Nanobody mutants against a DUF6593 domain-containing protein

The target is the DUF6593 domain-containing protein from Coniophora puteana; the sequence shown may be one domain of it.

Target sequence: MHLTFSSHDVTNTTLTSDNGHAMFRVDTTGSALSGRTTTIHKTYTDKGGELRSEVVAQIDWQLLHGTTLRFNGNTVNAESFIQNSGLRRRDFSFTGPDGKVYKWHADLRSLQLDAFDGTTVATGSGGKRSLFGSHDGHLTINQAAYFMIDAIVMTFVYVEGTMERRKKAAVAAAAS

Starting nanobody, numbered sequentially along the chain: EVQLVESGGGLVQAGGSLRLSCVASGIISSNHPMAWYRQPPGNERDWVATIAGDIKIYADSVKGRFTVSRDNAKNTLYLQMNSLEPEDTATYYCWDFFGQIWGQGTLVTVSS

The predicted pose of the binder on its target:
């Protein structure tokens, strides 16, 4: 499955399939002062041709209290759900819906999701990591991982958002 | 808060069948990954089956014998267990992936 982003900001974008169907919408509200919340919506067209939307997850980005994830009213500490590790803190590991460990590796240009056996199950790039600085990011998901597409999209948005926030913080510290 | 409650466990003879249920107290999306795990006595919790939308996946040890399903109107996840073996003896747990929450478990004992 290949998804194209409508924006280089993965926290405010629409993910569209090759057939032109909107699959996900990602919106961020709030401010630096009040805290920002990213909401991930799954979108589809029902039998009557009506566009429908459900919330998959919410990410509450907070510096002081740590980032939290919300699912149907349940709140989870993000660092207990997806663990950051590795050289330059570019590895992000989580246990998938099948009880197996999956790892995002953040490169300069892309993110790659590997299963525990080293098999690549998804690859993606936010628009800000595109060689051309384009309006287009992408996310490609292997059929073997279709049972966890919502998890892949949510963790991709979280990892990209985390890496972007670190980049902004590093720039701010260097300017002071 | 969403809570998960398993039921349907009990004592069954080898070769028999049993159907487990997991009722969620809150609304869960039809595409939301839900799973069954089991914990044999004195062992770690093992993954059994996952359902996400129309996709169903199974551990090799239960493939062909167990079927996972869900009834979205009843907000209920099911595990149909056929051709039960003594090795299937365990406490069976329902798991909500996104909520990161477990049910209390239901004990299944398969006698030889």
């Amino acid at each position: 499955m290949h998804l194209t982003f409508s924006s280089h900001d993965v926290t405010n974008t629409t993910l569209t399939s090759d057939n032109g169907h909107a699959m996900f919408r990602v919106d961020t509200t709030g401010s630096a002062l009040s805290g920002r919340t990213t909401t991930i919506h799954k979108t589809y067209t029902d039998k009557g041709g009506e566009l429908r939307s459900e919330v998959v997850a919410q990410i509450d980005w907070q510096l002081l209290h740590g980032t939290t994830l919300r699912f149907n009213g349940n709140t989870v500490n993000a660092e207990s759900f997806i663990q950051n590790s590795g050289l330059r803190r570019r590895d992000f590991s989580f246990t998938g819906p099948d009880g197996k460990v999956y790892k995002w590796h953040a490169d300069l240009r892309s993110l790659q999701l590997d299963a525990f056996d080293g098999t690549t199950v998804a690859t993606g790039s936010g628009g800000k990591r595109s060689l051309f600085g384009s309006h287009d990011g992408h996310l490609t998901i292997n059929q073997a991982a279709y049972f966890m597409i919502d998890a892949i999209v949510m963790t991709f948005v979280y990892v990209e958002g985390t890496m972007e926030r670190r980049k902004k913080a590093a720039v701010a510290a260097a300017a002071s | 808060e969403v809570q998960l409650v398993e039921s349907g466990g009990g004592l069954v003879q080898a070769g028999g069948s049993l159907r487990l249920s997991c009722v969620a107290s809150g609304i869960i999306s039809s595409n939301h990954p839900m799973a069954w795990y089991r914990q044999p006595p004195g062992n770690e919790r093992d993954w059994v089956a996952t359902i996400a939308g129309d996709i169903k996946i199974y551990a090799d040890s239960v493939k062909g014998r167990f079927t996972v399903s869900r009834d979205n109107a009843k907000n209920t996840l099911y595990l149909q267990m056929n051709s039960l073996e003594p090795e299937d003896t365990a406490t069976y747990y329902c798991w909500d992936f996104f909520g990161q929450i477990w049910g209390q478990g239901t004990l299944v004992t398969v006698s030889s």

The structures here, and the direction in which each mutation shifts binding, come from computation; no measurement has confirmed them.

1. When you have a moment, I would like to know how the N31L/I57F/F98L/G99R mutant compares with the incumbent, here the starting nanobody, in its affinity for the target. Prediction: It falls far short of the incumbent, which stays. In the incumbent, the binder's F98 (CDR3) lies against target V56, F71, D150, A151 and M154, and its I57 (CDR2) against target F147. Binder N31 (CDR1) and G99 (CDR3) make only slight contacts. The mutant cannot be placed on the target with any confidence, so no new contacts can be read. One inference is that R99 adds bulk and charge where glycine has no side chain, but the four mutations are not separated.

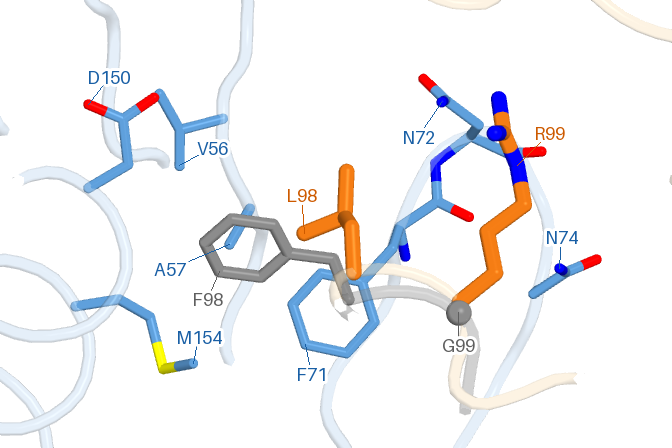
Close-up of F98L and G99R laid onto the earlier design's pose, with old side chains gray, new ones orange, and target residues V56, F71, N74, D150 and M154 among those in blue. Dashes in these pictures mark polar contacts in a single prediction; only those that persist from model to model count as bonds in the text.

2. Would the N31Y/F98H/G99T/I101R mutant hurt the binder's grip on the target? Prediction: Yes, it should weaken binding greatly, and the incumbent stays. The binder is modelled in a different pose. N31, which only grazes target K42, E54 and D150, becomes Y31, which lies against target H21, M23, Y44 and T45 and hydrogen-bonds to T45, including its backbone. F98 gives up its mostly nonpolar neighbors; H98 instead touches target Y44, while its backbone hydrogen-bonds to K42. T99 and R101 hold no lasting contact. Perhaps polar H98 suits the original site less well than phenylalanine does.

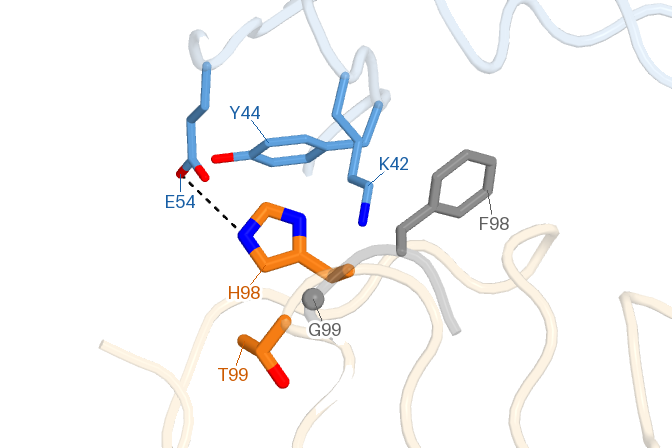
Close-up of F98H and G99T, with the old binder laid onto the new pose and target residues K42, Y44 and E54 drawn.

3. In which direction does P33T/G99I/Q100I/I101S push binding? Prediction: Downward, by a wide margin; the incumbent is unchanged. Its P33 (CDR1) rests against target P97, and its Q100 (CDR3) against target V76 and F81. Binder G99 lightly touches target F71, N74 and V76, and binder I101 lightly touches N74. The mutant has no trustworthy placement. Nonpolar I100 might look at home beside V76 and F81, so the contacts alone do not explain the drop. As with R99, the added bulk of I99 is a possible cause, not a proven one.

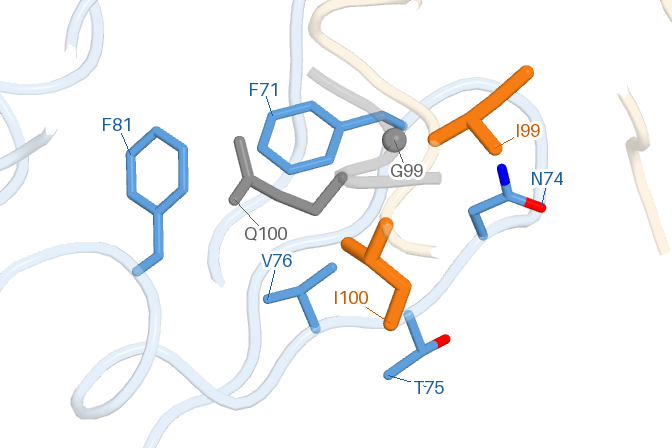
Close-up of Q100I and G99I laid onto the earlier design's pose, with target residues F71, N74, T75, V76 and F81 drawn.

4. When you have a moment, I would like to know how the N31F/M34L mutant compares with the incumbent in its affinity for the target. Prediction: It outperforms the incumbent and replaces it, so F31 and L34 are carried forward. N31 made only slight contact with the target, whereas F31 lies firmly against target K42, Y44 and E54. Position 34, also in CDR1, has no lasting target contact before or after. The likely reason is that phenylalanine offers a broad aromatic surface, notably beside Y44, that asparagine lacks. Only F31 gains contacts, but M34L came with it, so the credit is not strictly isolated.

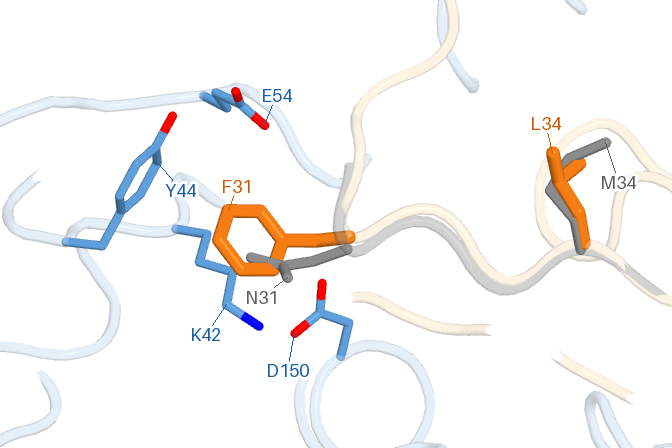
Close-up of N31F and M34L, with target residues K42, Y44, E54 and D150 drawn.

5. Would the P33T/I57V/F98Y/Q100R mutant hurt the binder's grip on the target? Prediction: Yes, it should weaken binding, though less drastically than some mutants do; the incumbent stays. T33 still meets target P97, and V57 still meets F147. Y98 keeps target F71 and A151 and gains a hydrogen bond to A151's backbone, but loses V56, D150 and M154. R100 keeps target F81 and hydrogen-bonds to T95's backbone, but loses V76. Elsewhere, binder S29 loses its hydrogen bond to target E54, and W95 its contact with G96. It seems the new polar contacts do not repay the lost ones.

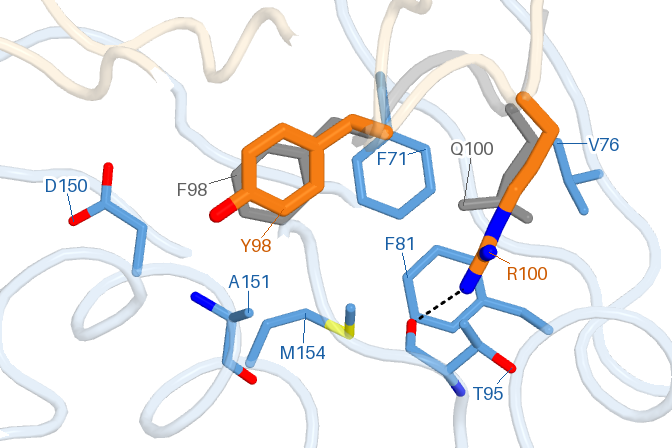
Close-up of F98Y and Q100R, with target residues F71, V76, F81, T95, D150, A151 and M154 drawn.

6. In which direction does A35G/A52D push binding? Prediction: Downward, and steeply; the incumbent holds its place. Its A35 (CDR1) lightly touches target P97, and its A52 (CDR2) lightly touches target F147. With both changed, the model settles on no dependable pose. D52 would bring a negative charge towards nonpolar F147, a plausible mismatch, though A35G is not ruled out as a contributor.

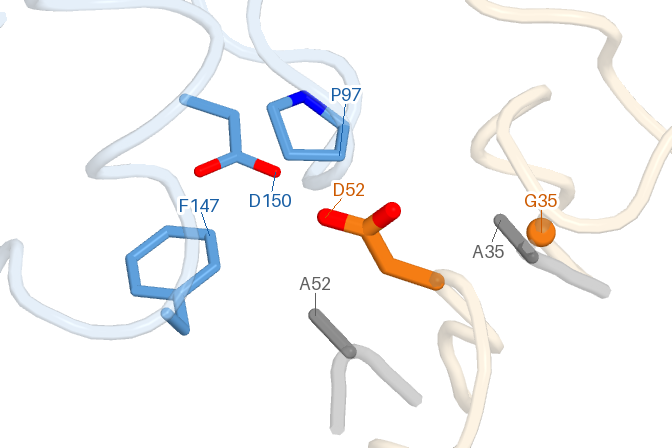
Close-up of A52D and A35G, with target residues P97, F147 and D150 drawn.

7. When you have a moment, I would like to know how the F31A/T50Q/F97N/F98N mutant compares with the incumbent in its affinity for the target. Prediction: It falls far short, and the incumbent stays. Four established contacts are altered at once. F31 lies on target K42, Y44 and E54; F97 (CDR3) on F81, F94, G96, P97 and A151; F98 on V56, F71, D150, A151 and M154. T50 (CDR2) touches target P97 and its side chain hydrogen-bonds to that residue's backbone. The mutant has no reliable pose. Losing three aromatic side chains probably strips away much nonpolar surface, but no single mutation can be blamed.

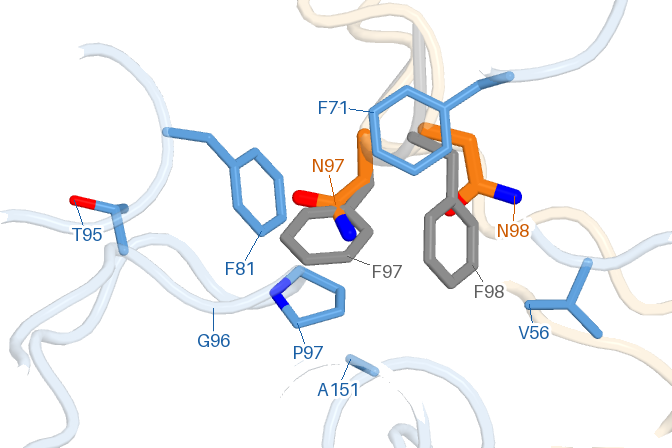
Close-up of F97N and F98N laid onto the earlier design's pose, with target residues V56, F71, F81, T95, G96, P97 and A151 drawn.

8. Would the F31D/I57L mutant hurt the binder's grip on the target? Prediction: Yes, it should weaken binding plainly, and the incumbent stays. D31 forms a salt bridge with target K42, but F31's contacts with target Y44 and E54 disappear. L57 still rests against target F147, as I57 does. The inference is that one charge pair does not make up for the lost aromatic surface. Since position 57 keeps its contact, D31 is the likelier source of the loss.

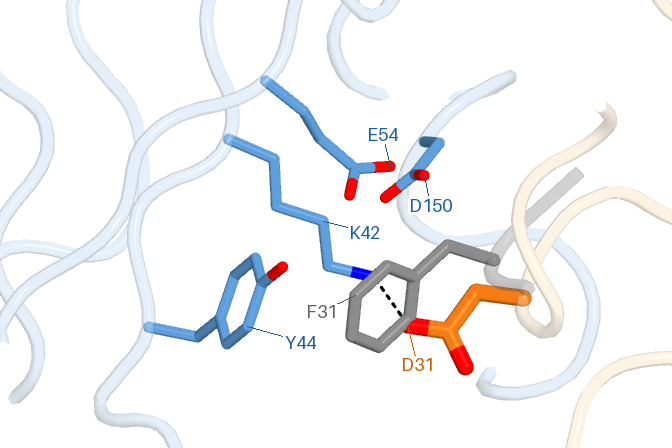
Close-up of F31D, with target residues K42, Y44, E54 and D150 drawn.

9. In which direction does S29H/F31Y/A35V/F97Y push binding? Prediction: Nowhere much; it stays about level, and the incumbent is kept. H29 rests against target E54 where S29 hydrogen-bonds to it. Y31 keeps K42 and Y44 but loses E54. V35 makes firmer contact with target P97 than A35 does. Y97 keeps target F81, G96 and P97, adds T95 with a hydrogen bond to its backbone, and loses F94 and A151. Elsewhere, V2's backbone hydrogen bond to target N74 goes, as do W95's contacts with G96 and P97. Gains and losses may roughly cancel, with tyrosine preserving the aromatic ring at both positions.

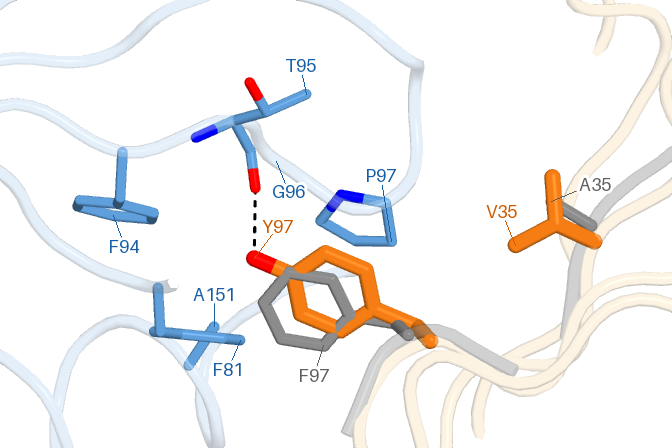
Close-up of F97Y and A35V, with target residues F81, F94, T95, G96, P97 and A151 drawn.

10. When you have a moment, I would like to know how the I55F/F97E mutant compares with the incumbent in its affinity for the target. Prediction: It falls far short, so the incumbent stays. Its I55 (CDR2) rests against target Y146 and F147, and its F97 against F81, F94, G96, P97 and A151. Neither set of contacts can be traced in the mutant, which lacks a confident placement. E97 would put a negative charge among largely nonpolar target residues, a likely handicap, but I55F may contribute too.

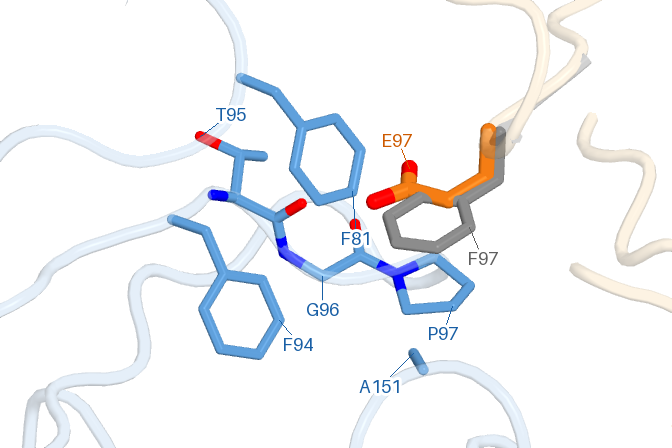
Close-up of F97E laid onto the earlier design's pose, with target residues F81, F94, T95, G96, P97 and A151 drawn.

11. Would the S30I/H32N/A52V/I57L mutant hurt the binder's grip on the target? Prediction: No, it should improve it, and all four mutations are carried forward in a new incumbent. V52 rests firmly against target F147, which A52 only grazed, and L57 keeps I57's contact with the same residue. I30 and N32, in CDR1, make no lasting target contact, like the residues they replace. Some contacts are lost: Y37's hydrogen bond to the backbone of target G99, I55's contact with Y146, and W95's with G96. Valine's larger nonpolar side chain probably covers F147 better than alanine's, but the gain belongs to the group.

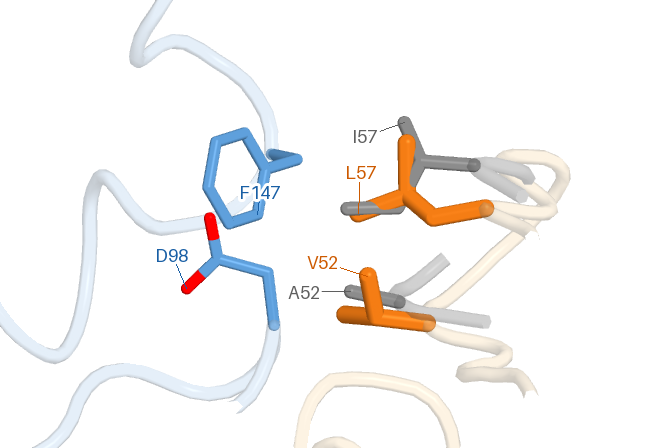
Close-up of I57L and A52V, with target residues D98 and F147 drawn.

12. In which direction does P33L/L57I push binding? Prediction: Downward, by a large step; the incumbent stays. Its P33 lies against target P97 and its L57 against target F147, but the mutant yields no pose to rely on. I57 served in the previous incumbent, though beside A52 rather than V52, so P33L is the stronger suspect. Leucine is nonpolar like proline, so polarity does not explain the drop; its different size and shape might.

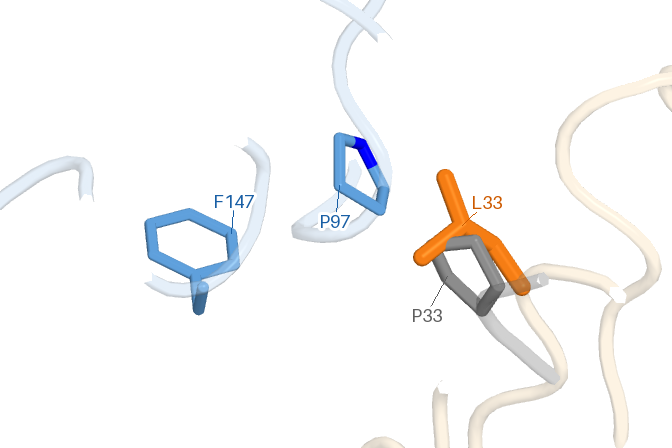
Close-up of P33L, with target residues P97 and F147 drawn.

13. When you have a moment, I would like to know how the T50E/L57R/F97E/F98V mutant compares with the incumbent in its affinity for the target. Prediction: It falls far short, and the incumbent remains. There, T50 touches target P97 and hydrogen-bonds to its backbone, L57 meets F147, F97 meets F81, G96, P97 and A151, and F98 meets V56, F71, D150, A151 and M154. The mutant's position on the target is unresolved. Three new charges facing mostly nonpolar target residues are a reasonable explanation, but their shares, and that of F98V, are unknown.

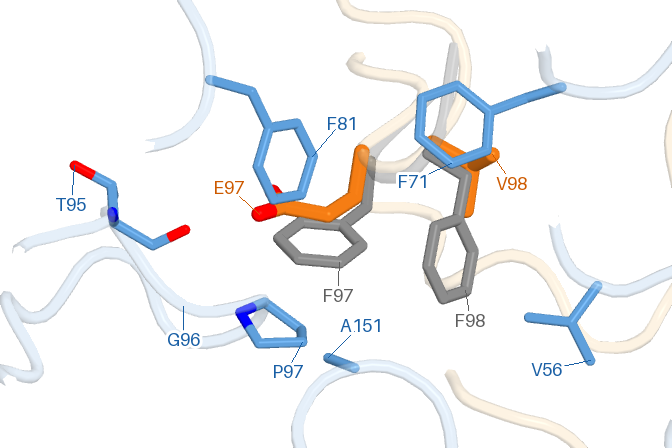
Close-up of F98V and F97E laid onto the earlier design's pose, with target residues V56, F71, F81, T95, G96, P97 and A151 drawn.

14. Would the S29D/F98R mutant hurt the binder's grip on the target? Prediction: Yes, it should weaken binding severely; the incumbent stays. Its S29 hydrogen-bonds to target E54, and its F98 lies against V56, F71, D150, A151 and M154. No pose of the mutant earns confidence. Charge offers a tentative reason: D29 would bring a negative charge near negative E54, and R98 would put a positive one among mainly nonpolar residues, even with D150 nearby. The two effects are not separated.

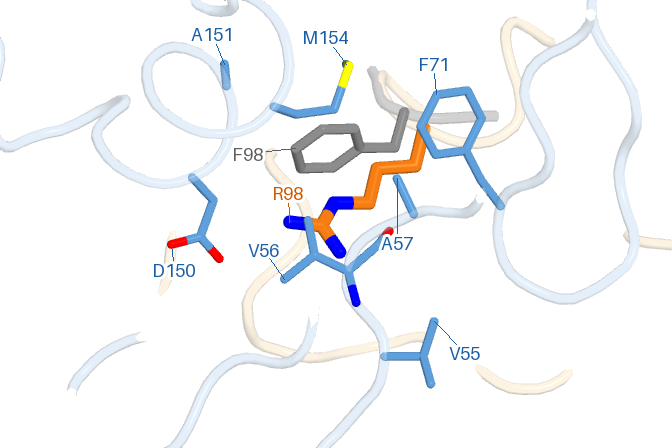
Close-up of F98R laid onto the earlier design's pose, with target residues V55, V56, A57, F71, D150, A151 and M154 drawn.

15. In which direction does T50D/F97V push binding? Prediction: Downward, and far; the incumbent is retained. Its T50 touches target P97 and hydrogen-bonds to its backbone, while F97 spans target F81, G96, P97 and A151. The mutant gives no dependable view of either position. V97 is still nonpolar but is smaller and has no aromatic ring, which may leave those residues poorly covered. T50D could matter just as much.

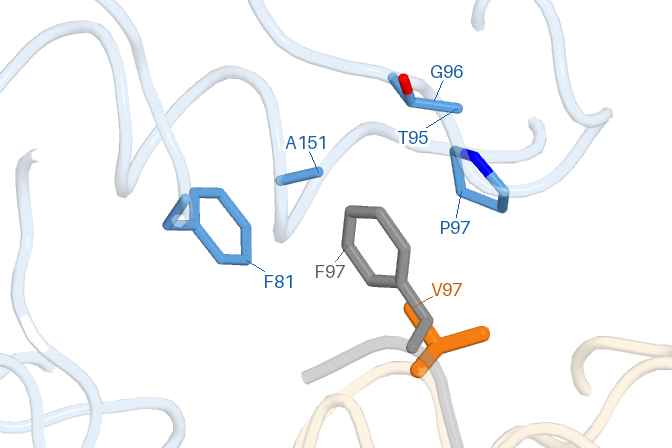
Close-up of F97V laid onto the earlier design's pose, with target residues F81, T95, G96, P97 and A151 drawn.

16. When you have a moment, I would like to know how the V52L/I55L/G99M/Q100D mutant compares with the incumbent in its affinity for the target. Prediction: It falls far short, leaving the incumbent in place. There, V52 and I55 both rest against target F147, G99 slightly touches F71, N74 and V76, and Q100 lies against V76 and F81. The mutant's pose is too uncertain to interpret. L52 and L55 remain nonpolar, so a loss of hydrophobic character does not explain the result there. M99's bulk in place of glycine is one candidate among four mutations.

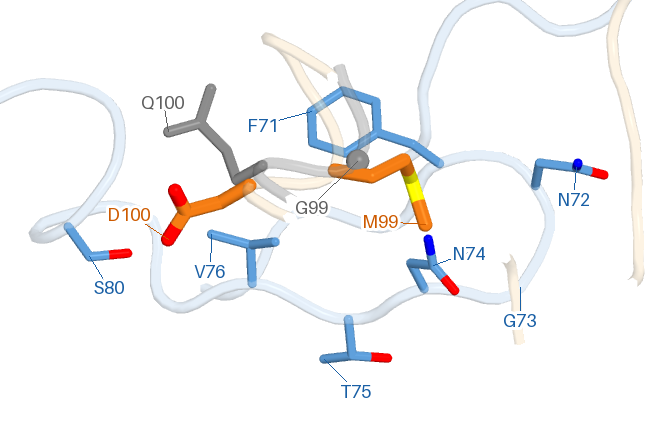
Close-up of Q100D and G99M laid onto the earlier design's pose, with target residues F71, N72, G73, N74, T75, V76 and S80 drawn.

17. Would the S29K/I55G/F97T/F98L mutant hurt the binder's grip on the target? Prediction: Yes, it should weaken binding heavily, and the incumbent stays. Its S29 hydrogen-bonds to target E54, I55 meets F147, F97 meets F81, G96, P97 and A151, and F98 meets V56, F71, D150, A151 and M154. The mutant has no credible pose. K29 has the opposite charge to E54, yet that does not rescue the group. The smaller side chains at 55 and 97, and the missing rings at 97 and 98, probably cost nonpolar surface.

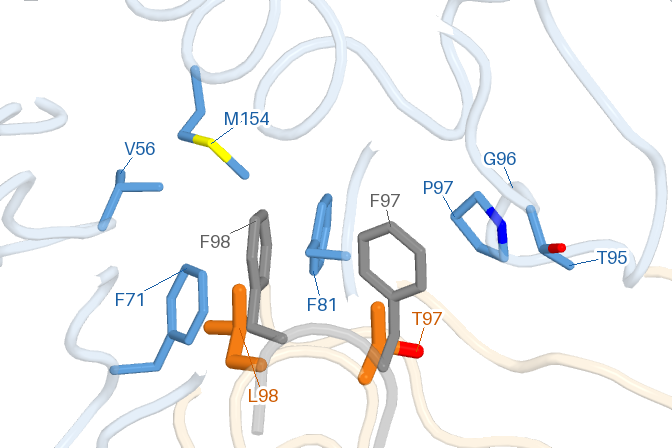
Close-up of F98L and F97T laid onto the earlier design's pose, with target residues V56, F71, F81, T95, G96, P97 and M154 drawn.

18. In which direction does F31Y/F98N push binding? Prediction: Downward, by a wide margin; the incumbent stays. Its F31 lies against target K42, Y44 and E54, and its F98 against V56, F71, D150, A151 and M154. The mutant cannot be placed reliably. F31Y also appeared in the S29H/F31Y/A35V/F97Y mutant, which roughly tied, so F98N is the likelier culprit. Asparagine is small and polar, a poor substitute for phenylalanine in mainly nonpolar surroundings.

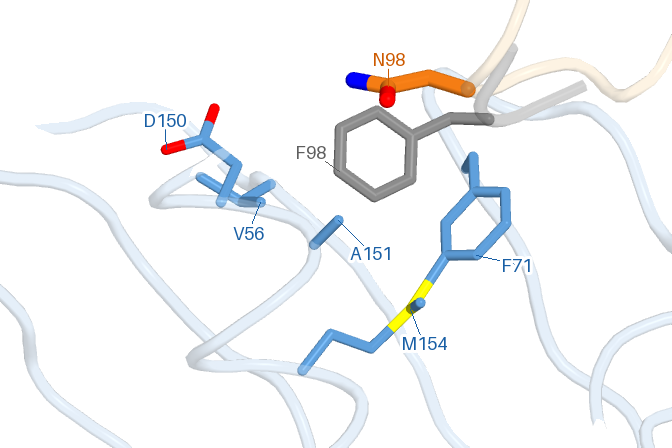
Close-up of F98N, with target residues V56, F71, D150, A151 and M154 drawn.

The overall best is therefore the S30I/N31F/H32N/M34L/A52V/I57L mutant, predicted to bind far better than the starting nanobody, with a confidently modelled interface.

Final nanobody: EVQLVESGGGLVQAGGSLRLSCVASGIISIFNPLAWYRQPPGNERDWVATIVGDIKLYADSVKGRFTVSRDNAKNTLYLQMNSLEPEDTATYYCWDFFGQIWGQGTLVTVSS

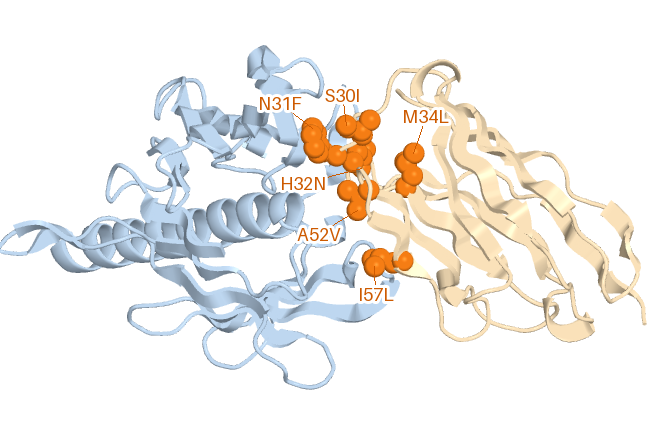
The whole final complex, with the target pale blue, the binder pale orange, and the side chains that differ from the start shown as orange spheres.

What this target wants from a binder

The predictions favor aromatic side chains at three binder positions. F98 meets target V56, F71, D150, A151 and M154, and every mutant that changes it loses ground, even with tyrosine, though always alongside other mutations. F97 covers target F81, G96, P97 and A151; tyrosine appears there in a near tie, while asparagine, glutamate, valine and threonine appear only in large losses. At 31, phenylalanine lies along target K42, Y44 and E54. Tyrosine can keep part of that contact, but aspartate's salt bridge to K42 does not appear to compensate.

In CDR2, the predictions favor nonpolar V52, I55 and L57 against target F147. Shape may matter as well as polarity, since mutants with leucine at 52 or 55 also fall far. P33 is best kept against target P97. T50 hydrogen-bonds to P97's backbone and S29 to E54; both look worth keeping, but T50 is never changed without F97, so its own weight is unknown.

The predictions also favor leaving G99 and Q100 alone, as every mutant that alters them loses ground in combination. Above all, they advise against placing charge among the nonpolar target residues facing 97 and 98, and against trading broad nonpolar contact for an isolated polar one.